# Shaping an antibody interface against a DUF2190 domain-containing protein

The target, a bacterial DUF2190 domain-containing protein, has this sequence: MGPTTGCLEKSVKCTAAIATAFLIAKFGADDDTLSQATAATEPLIGIFQHTTSAAGEEIRVALDGISKVKLGGTVTRGDRLTSDANGKAVAIGAVAGTNYNSIGTALASGVADDIIPVHLCPSRPQG

The starting binder is an antibody Fv with these heavy and light variable domains: VH: QVQLVQSGAEVKKPGASVKVSCKASGYTFTKHAIHWVRQAPGQRLEWMGWISPLNGETKYSQKFQGRVTITRDTSASTAYMELSSLRSEDTAVYYCAGKGRYDSSDYELDYWGQGTLVTVSS VL: DIQMTQSPSTLSASVGDRVTITCRASQSINKALAWYQQKPGKAPKLLIYDASSLQSGVPSRFSGSGSGTEFTLTISSLQPDDFATYYCQQSADAPYTFGQGTKVEIK

Predicted structure:
Amino acid sequence: MGPTTGCLEKSVKCTAAIATAFLIAKFGADDDTLSQATAATEPLIGIFQHTTSAAGEEIRVALDGISKVKLGGTVTRGDRLTSDANGKAVAIGAVAGTNYNSIGTALASGVADDIIPVHLCPSRPQG
Amino acid sequence: QVQLVQSGAEVKKPGASVKVSCKASGYTFTKHAIHWVRQAPGQRLEWMGWISPLNGETKYSQKFQGRVTITRDTSASTAYMELSSLRSEDTAVYYCAGKGRYDSSDYELDYWGQGTLVTVSS
Amino acid sequence: DIQMTQSPSTLSASVGDRVTITCRASQSINKALAWYQQKPGKAPKLLIYDASSLQSGVPSRFSGSGSGTEFTLTISSLQPDDFATYYCQQSADAPYTFGQGTKVEIK
């Protein structure tokens, strides 16, 4: 089965406040909720486009296409990206065959706390 | 193996400056930020700032803004921390630190230099 | 700045005891918390990152837990090598502040 393509943003409920824009999202407990990612092994699905101040607020999420992402470390253009504990993007390590989940590919280089464009590689939903 | 080796202890008078070096080895120098953290006698660890060696971008704790300058020399794989207008309260051990794990963020302090004692006294 | 408050400041314990150290953040830091061990005259050693992930080479008697504002470091059965000072550090927002430290002393 080939990759899914399209420019998709969706409004969803967040499970907790999202304090910074362009953080990586993972699936929440309910079908209509997403949470800020906290680890590379979580089911990463998209990028939150703005902030919220409380659980249950609606937030827009980019699910494919090109989005901005906030970095948690040094990234080179072309690196595959995953999430750190802050929901920020970091380069996937050099260990081949590791089952880290990827959110996409860096379209620019940057350092921690920069916001860069990422190509969200369509992925099969987990779960 | 990752190693951070710092320059030796220094004794300074109030009002002077000090520059501490941190030579990195065992990894690609530009891949990870280098942090500077100090510890005065009997006090907690205190984050001073960091540099991203790829492009030289720095971030400083507001407490040290205007007195601290962090730089790097990529050809020598070395970061530097310079603290100016020294006071007796700046007497401390100064550490450089950084990460060494793939997929981790640049905020984690996995590898530490041995520390550099800077003593500021009349 | 995010303030990190550790408790207790000093803890007396015997070999074999279960030891628990707490760290509170002044605002949510999700799981962006590390624990360090420091012995006199030495640089800190990373024990736990991302609140609960054990650093390579660290004995399994060390564990971390928590999310948001409250975090714990637990040593399940204290060993002679574990008498040291322990620090938490948040990595959510600069300056990346440390707690005051908890000194674990032999009883």

Binder residues carry the prefix H: (heavy) or L: (light), and target residues have none. Numbering is sequential along each chain and follows no antibody scheme. Every structure and outcome described here is a computational prediction, and nothing has been measured.

The site combines strand residues with neighboring loops. In the starting model, CDR-H2 faces V111, A112 and the acidic pair D113 and D114. CDR-H3 meets the G72–T74 loop and reaches D84, K88, G93 and Y100, while the light chain lies against A85 and N86. Each variant is made from, and compared with, the best design so far, called the incumbent.

## 1. H:S52V

With H:S52V, the modelled interface deteriorates sharply. In the incumbent, H:S52 of CDR-H2 rests against V111, but the variant cannot be placed reliably on the target. Valine might seem a natural partner for another valine, yet it is bulkier than serine and branches close to the backbone. The likely inference is that this position has too little room for it.

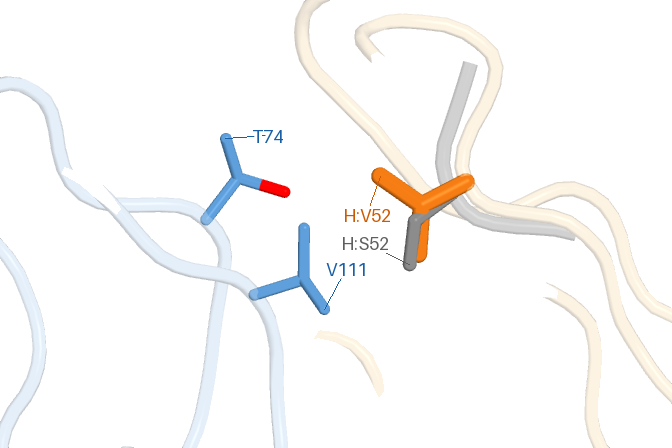
The H:S52V swap beside target T74 and V111, with the old side chain in gray, the new one in orange and target residues in blue. Each close-up shows one of several predicted models, with close polar atoms joined by dashes; a bond that most other predictions lack is treated as absent in the text.

## 2. H:S105R + H:Y107N

The pair H:S105R + H:Y107N is computed to be highly unfavorable. Both positions lie in CDR-H3: H:S105 sits against D84, while H:Y107 lies against G72 and K88 and hydrogen-bonds to K88 and D113. No dependable binding mode emerges after the swaps. Arginine could in principle pair with D84, but it is far larger than serine, and asparagine lacks the reach of tyrosine. Either change could be responsible.

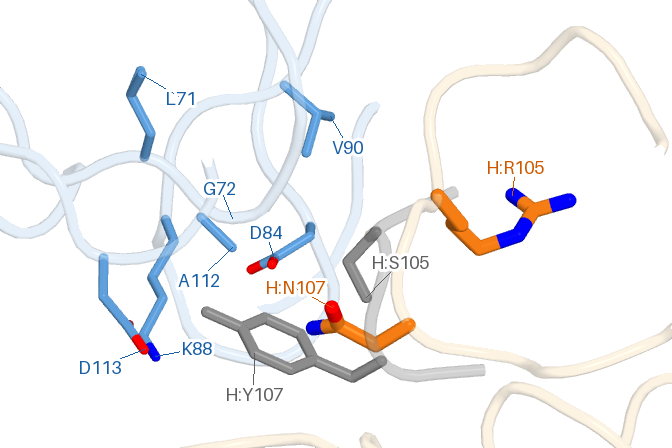
H:S105R + H:Y107N among target residues including G72, D84, K88 and D113.

## 3. H:Y107R + L:K31R

Combining H:Y107R + L:K31R makes the modelled interface much worse. L:K31, in CDR-L1, only grazes T38 and A85, and arginine preserves its charge. The heavy-chain swap is more drastic, replacing the ring beside K88 with a positive group that could repel that lysine. This makes H:Y107R the likelier culprit, although the swaps are not separated and the variant's placement is uncertain.

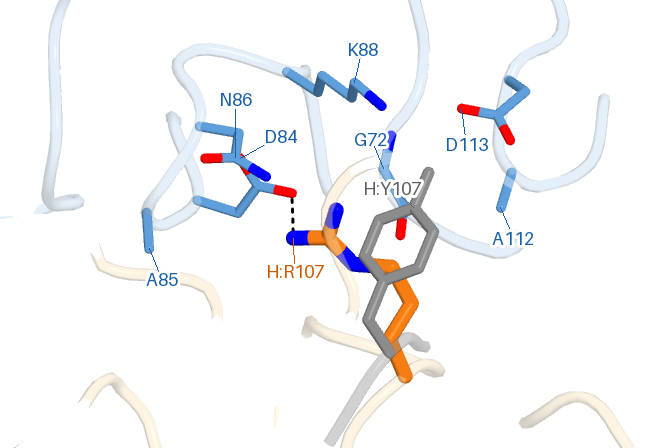
H:Y107R with nearby target residues, including G72, N86, K88 and D113.

## 4. H:K31N

The CDR-H1 swap H:K31N is computed to be unfavorable, though less so than the preceding variants. H:K31 makes only glancing contact with T74 and D79, yet with asparagine the complex has no trustworthy arrangement. A long-range attraction to D79 may be lost, but such light contacts do not really explain the result.

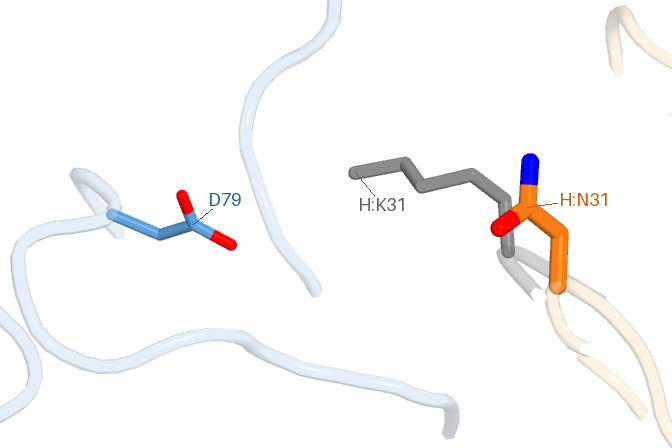
H:K31N shown with target D79.

## 5. H:Y107V

On its own, H:Y107V causes a large deterioration in the modelled interface. The tyrosine offers a flat surface to G72 and K88, along with hydrogen bonds to K88 and D113. Valine is short and has no polar side-chain group, and the variant finds no settled position. The tyrosine thus appears to be an anchor, though this swap cannot distinguish the value of its ring from that of its hydroxyl.

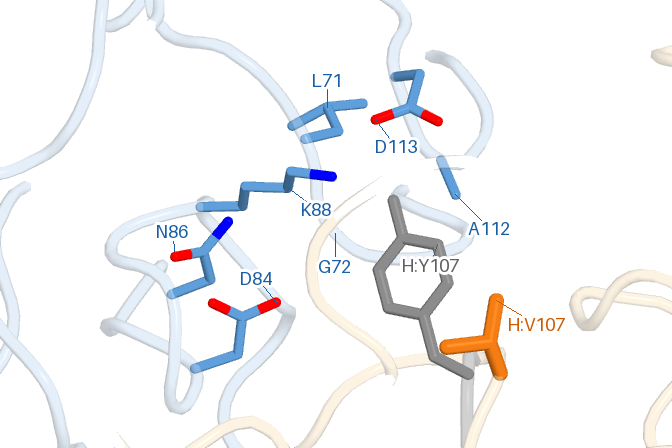
H:Y107V amid target residues including L71, G72, K88 and D113.

## 6. L:S91Y

The modelled interface improves with L:S91Y, and this variant becomes the incumbent. The CDR-L3 residue hydrogen-bonds to N86 through its backbone both before and after the swap, an interaction that needs no particular side chain. The differences appear elsewhere: L:N30 comes to rest against T38, and H:L54 loses its contact with T74. The larger residue may subtly reseat the antibody, but no new contact of the ring itself accounts for the gain.

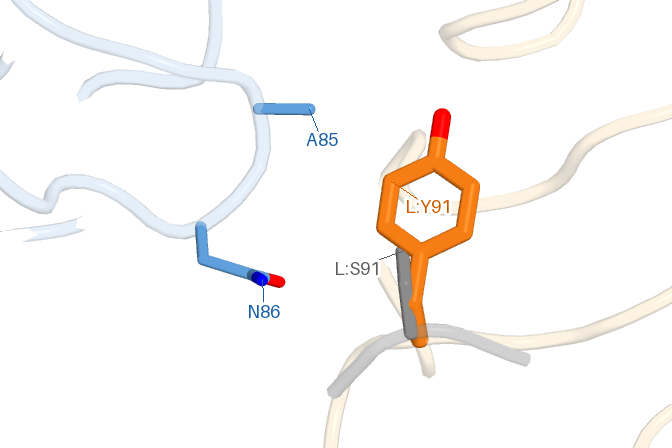
L:S91Y next to target A85 and N86.

## 7. H:D103F

Introduced into the new incumbent, H:D103F is computed to be strongly unfavorable. H:D103 of CDR-H3 touches G93 and Y100 and hydrogen-bonds to the latter. Phenylalanine stays against Y100 without that bond, reaches A40 and T82, and forms a main-chain hydrogen bond with A91. New contacts are therefore no guarantee of a better design. Plausibly, the polar link to Y100 is worth more, or fitting the ring pulls the loop from its preferred shape.

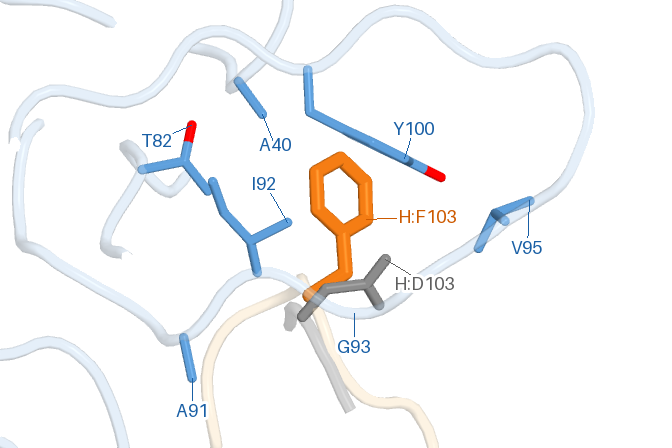
H:D103F with target residues including A40, T82, A91, G93 and Y100.

## 8. H:S105T

Under H:S105T, the modelled interface deteriorates severely. Serine lies against D84, whereas the threonine variant yields no reliable complex. Threonine keeps the hydroxyl and adds only a methyl group, which suggests tight space or a loop conformation that disfavors branching. A chemically conservative swap can still be structurally disruptive.

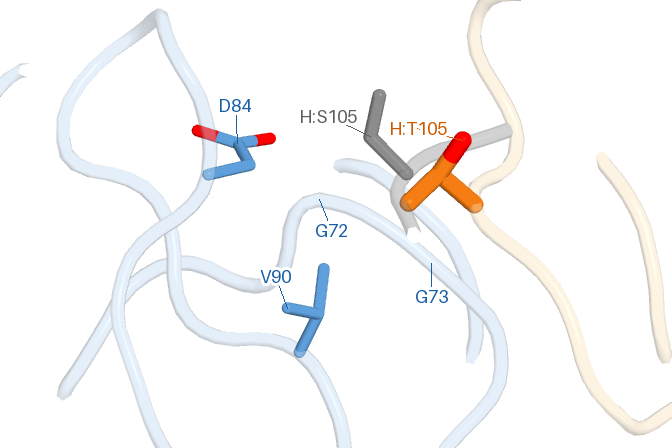
H:S105T near target G72, G73, D84 and V90.

## 9. H:D106I + L:K31Y

Together, H:D106I + L:K31Y are computed to be very unfavorable. In the incumbent, H:D106 of CDR-H3 lies along G73 and shares a backbone-to-backbone hydrogen bond with G72, while L:K31 meets T38. The variant's placement is too uncertain to assign contacts. Glycines let another chain approach closely, and a branched isoleucine may spoil that approach, but the light-chain tyrosine could also contribute.

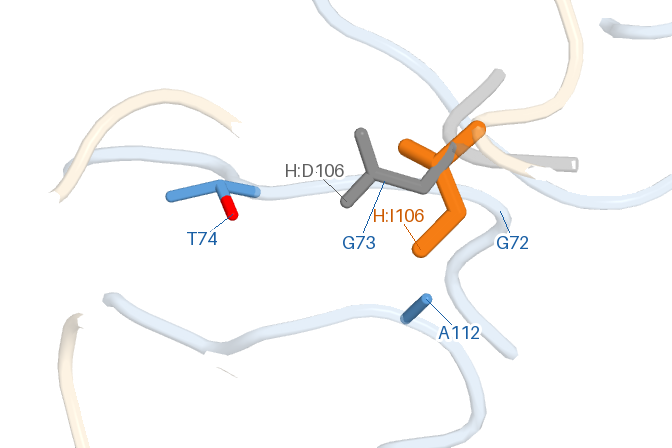
H:D106I, with the variant laid onto the earlier design's pose, beside target G72, G73, T74 and A112.

## 10. H:Y102H + H:D106Y

A steep deterioration of the modelled interface follows H:Y102H + H:D106Y. Before the swaps, H:Y102 merely brushes G93, whereas H:D106 holds CDR-H3 against G72 and G73. Afterward, no convincing docking is found. A bulky ring may be incompatible with the backbone pairing at G72, though the accompanying histidine prevents a firm attribution.

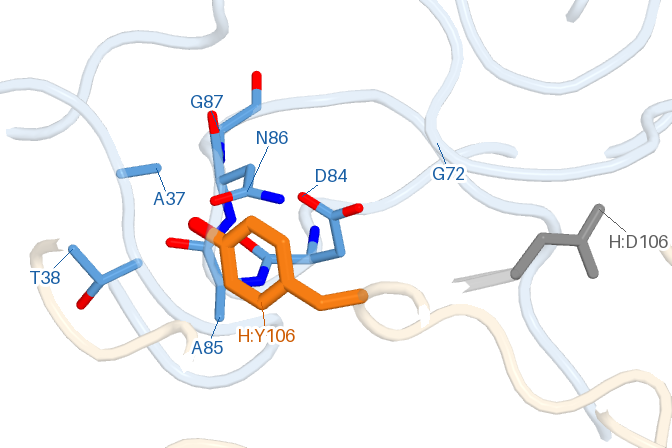
H:D106Y, with the variant superimposed on the earlier design's pose, among target residues including G72, D84, A85 and N86.

## 11. H:L54S + H:D103I

The variant H:L54S + H:D103I is computed to be far less favorable than the incumbent. There, H:L54 of CDR-H2 leans on V111, and H:D103 contacts G93 and hydrogen-bonds to Y100. The variant has no well-defined position on the target. Serine removes nonpolar surface beside V111, and isoleucine cannot supply the side-chain bond to Y100. The result agrees with that of H:D103F, but either swap may do the damage.

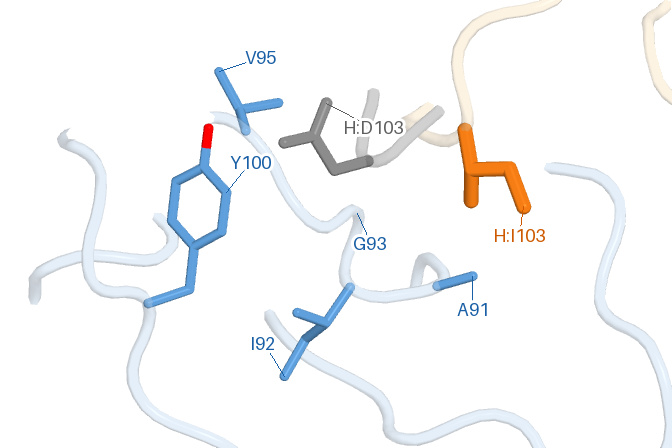
H:D103I, with the variant overlaid on the earlier design's pose, near target A91, I92, G93, V95 and Y100.

## 12. H:W50L + H:K59Q

With H:W50L + H:K59Q, the modelled interface is about as good as before, and the incumbent stays. In CDR-H2, H:W50 covers A112 and D113, while its leucine replacement makes no persistent target contact. The salt bridge from H:K59 to D113 becomes a hydrogen bond from glutamine. The tryptophan contact seems dispensable in this setting, and a neutral donor may be enough for D113, although opposing effects of the swaps cannot be excluded.

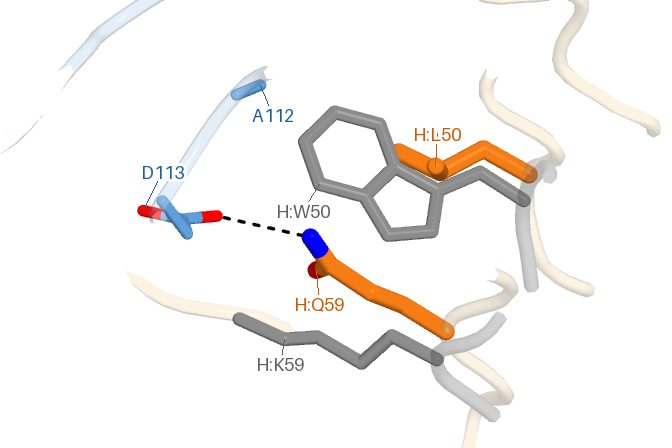
H:W50L + H:K59Q facing target A112 and D113.

## 13. H:E57K

The charge reversal H:E57K is computed to be favorable, and it joins L:S91Y in the incumbent. The original CDR-H2 glutamate rests against V111 but brings its negative charge close to D114. Lysine keeps the V111 contact, forms a salt bridge with D114 and hydrogen-bonds to the backbone of A112. The gain probably comes from turning repulsion into attraction while retaining an aliphatic stretch of side chain beside the valine.

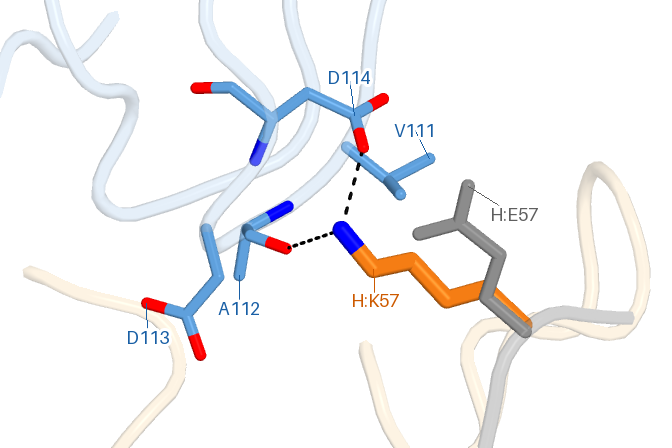
H:E57K alongside target V111, A112, D113 and D114.

## 14. H:K57N + H:Y107S

The modelled interface deteriorates greatly with H:K57N + H:Y107S. The antibody adopts a different pose, in which asparagine only skims D114 and the lysine's salt bridge and contacts with V111 and A112 are gone. Serine has no lasting target contact in place of the tyrosine's hold on G72, K88 and D113. Earlier single swaps suggest that both positions matter, but their shares of this loss are unknown.

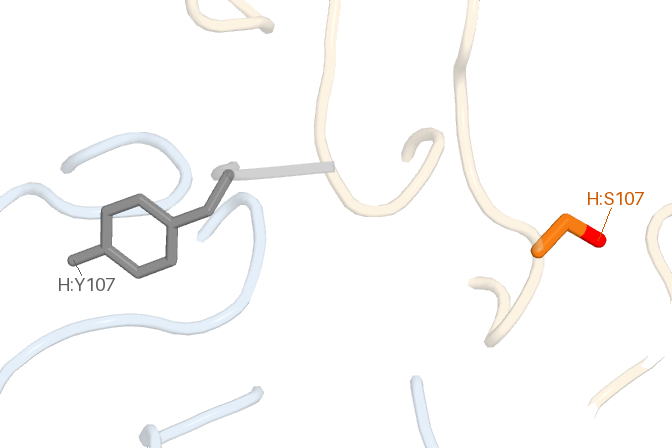
H:Y107S, with the old binder laid onto the new pose and no target residue close enough to be drawn.

## 15. H:S105E

H:S105E is computed to be markedly unfavorable. Where serine fits against D84, glutamate makes only faint contact with G72, D84 and V90. A carboxylate near D84 invites repulsion, but neutral threonine also fares badly here. The simplest shared explanation is that the position needs a very small residue, with like charge a possible added penalty.

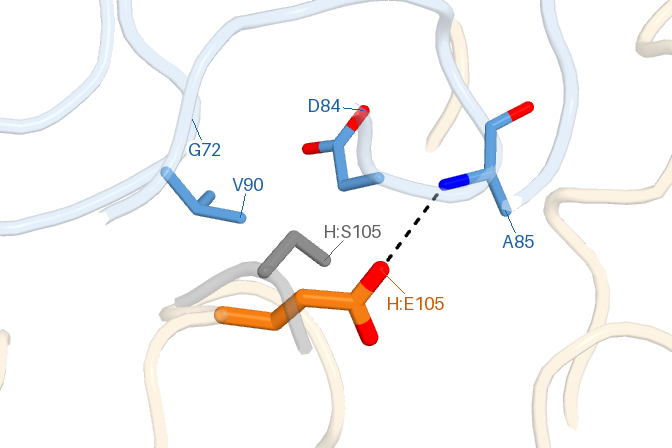
H:S105E with target G72, D84, A85 and V90.

## 16. H:Y107L

The swap H:Y107L makes the modelled interface deteriorate. Leucine only brushes N86, giving up the tyrosine's contact with G72 and K88 and its hydrogen bonds to K88 and D113. The setback is smaller than that of valine, though against a different incumbent. Both results suggest that a hydrophobic side chain cannot stand in for an aromatic ring with a polar tip.

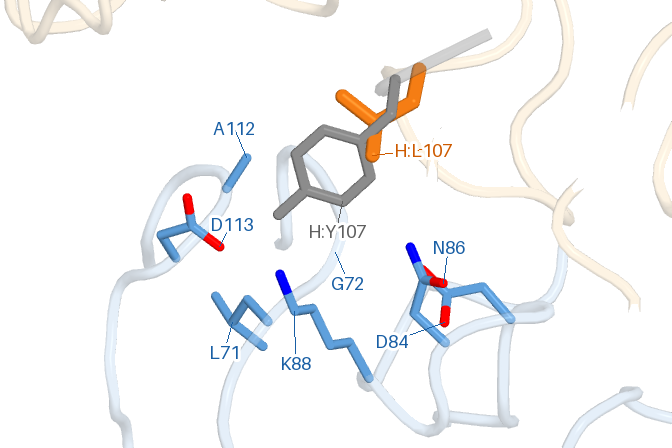
H:Y107L among target residues including G72, N86, K88 and D113.

## 17. H:S52A + L:K31V

With H:S52A + L:K31V, the modelled interface improves, and both swaps enter the incumbent. Alanine maintains the serine's contact with V111, consistent with a position that needs small size more than a hydroxyl. In CDR-L1, valine settles against T38 and A85, which lysine only grazes, while L:N30 loses its contact with T38. A compact nonpolar side chain suits the methyl groups of threonine and alanine and may explain the gain, but neither swap is tested alone.

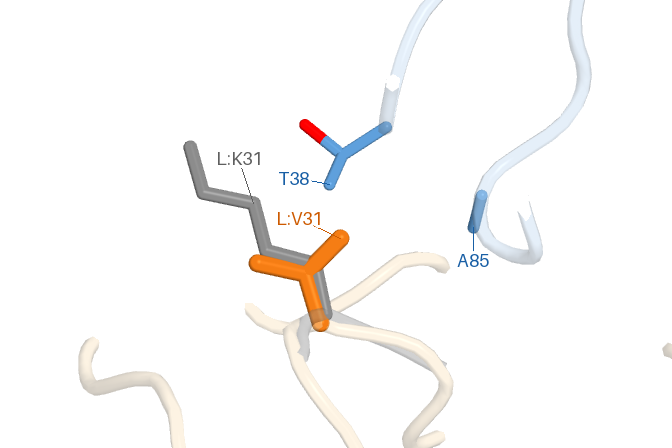
L:K31V beside target T38 and A85.

## The resulting design

The best design carries H:S52A + H:E57K + L:K31V + L:S91Y. It is computed to be far more favorable than the start, and its interface is predicted with confidence.

Its sequence is: VH: QVQLVQSGAEVKKPGASVKVSCKASGYTFTKHAIHWVRQAPGQRLEWMGWIAPLNGKTKYSQKFQGRVTITRDTSASTAYMELSSLRSEDTAVYYCAGKGRYDSSDYELDYWGQGTLVTVSS VL: DIQMTQSPSTLSASVGDRVTITCRASQSINVALAWYQQKPGKAPKLLIYDASSLQSGVPSRFSGSGSGTEFTLTISSLQPDDFATYYCQQYADAPYTFGQGTKVEIK

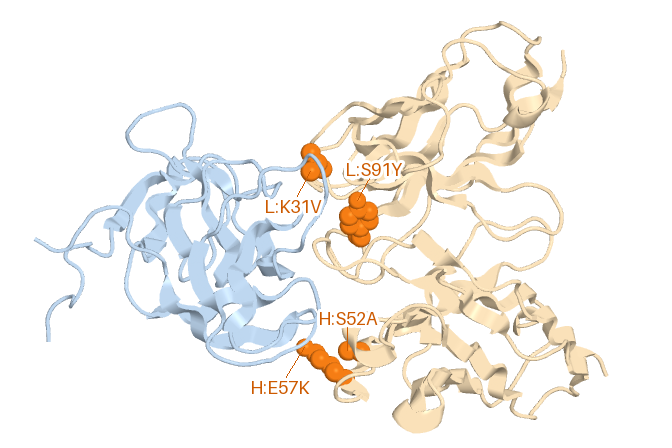
The whole final complex, with the target in pale blue, the binder in pale orange and side chains that differ from the start as orange spheres.

## What this target wants from a binder

The predictions favor leaving CDR-H3 intact. Tyrosine at H:107 links G72, K88 and D113, a small serine suits H:105, and aspartate is preferred at H:103 beside Y100. H:D106 pairs its backbone with G72 and seems worth keeping, although it is changed only in combination with other swaps.

In CDR-H2, the models favor nonpolar contact around V111, with a small residue such as alanine at H:52, and complementary partners for the target's acids. Lysine at H:57 meets D114, and lysine or perhaps glutamine at H:59 meets D113. In the light chain, they favor tyrosine at L:91, with its backbone bond to N86 preserved, and probably a compact nonpolar residue at L:31 against T38 and A85.

The predictions argue against branching at H:52 or H:105, acidic side chains facing D114 or D84, large hydrophobic residues at H:103, aliphatic replacements for H:Y107, and exchanging H:K31 for asparagine.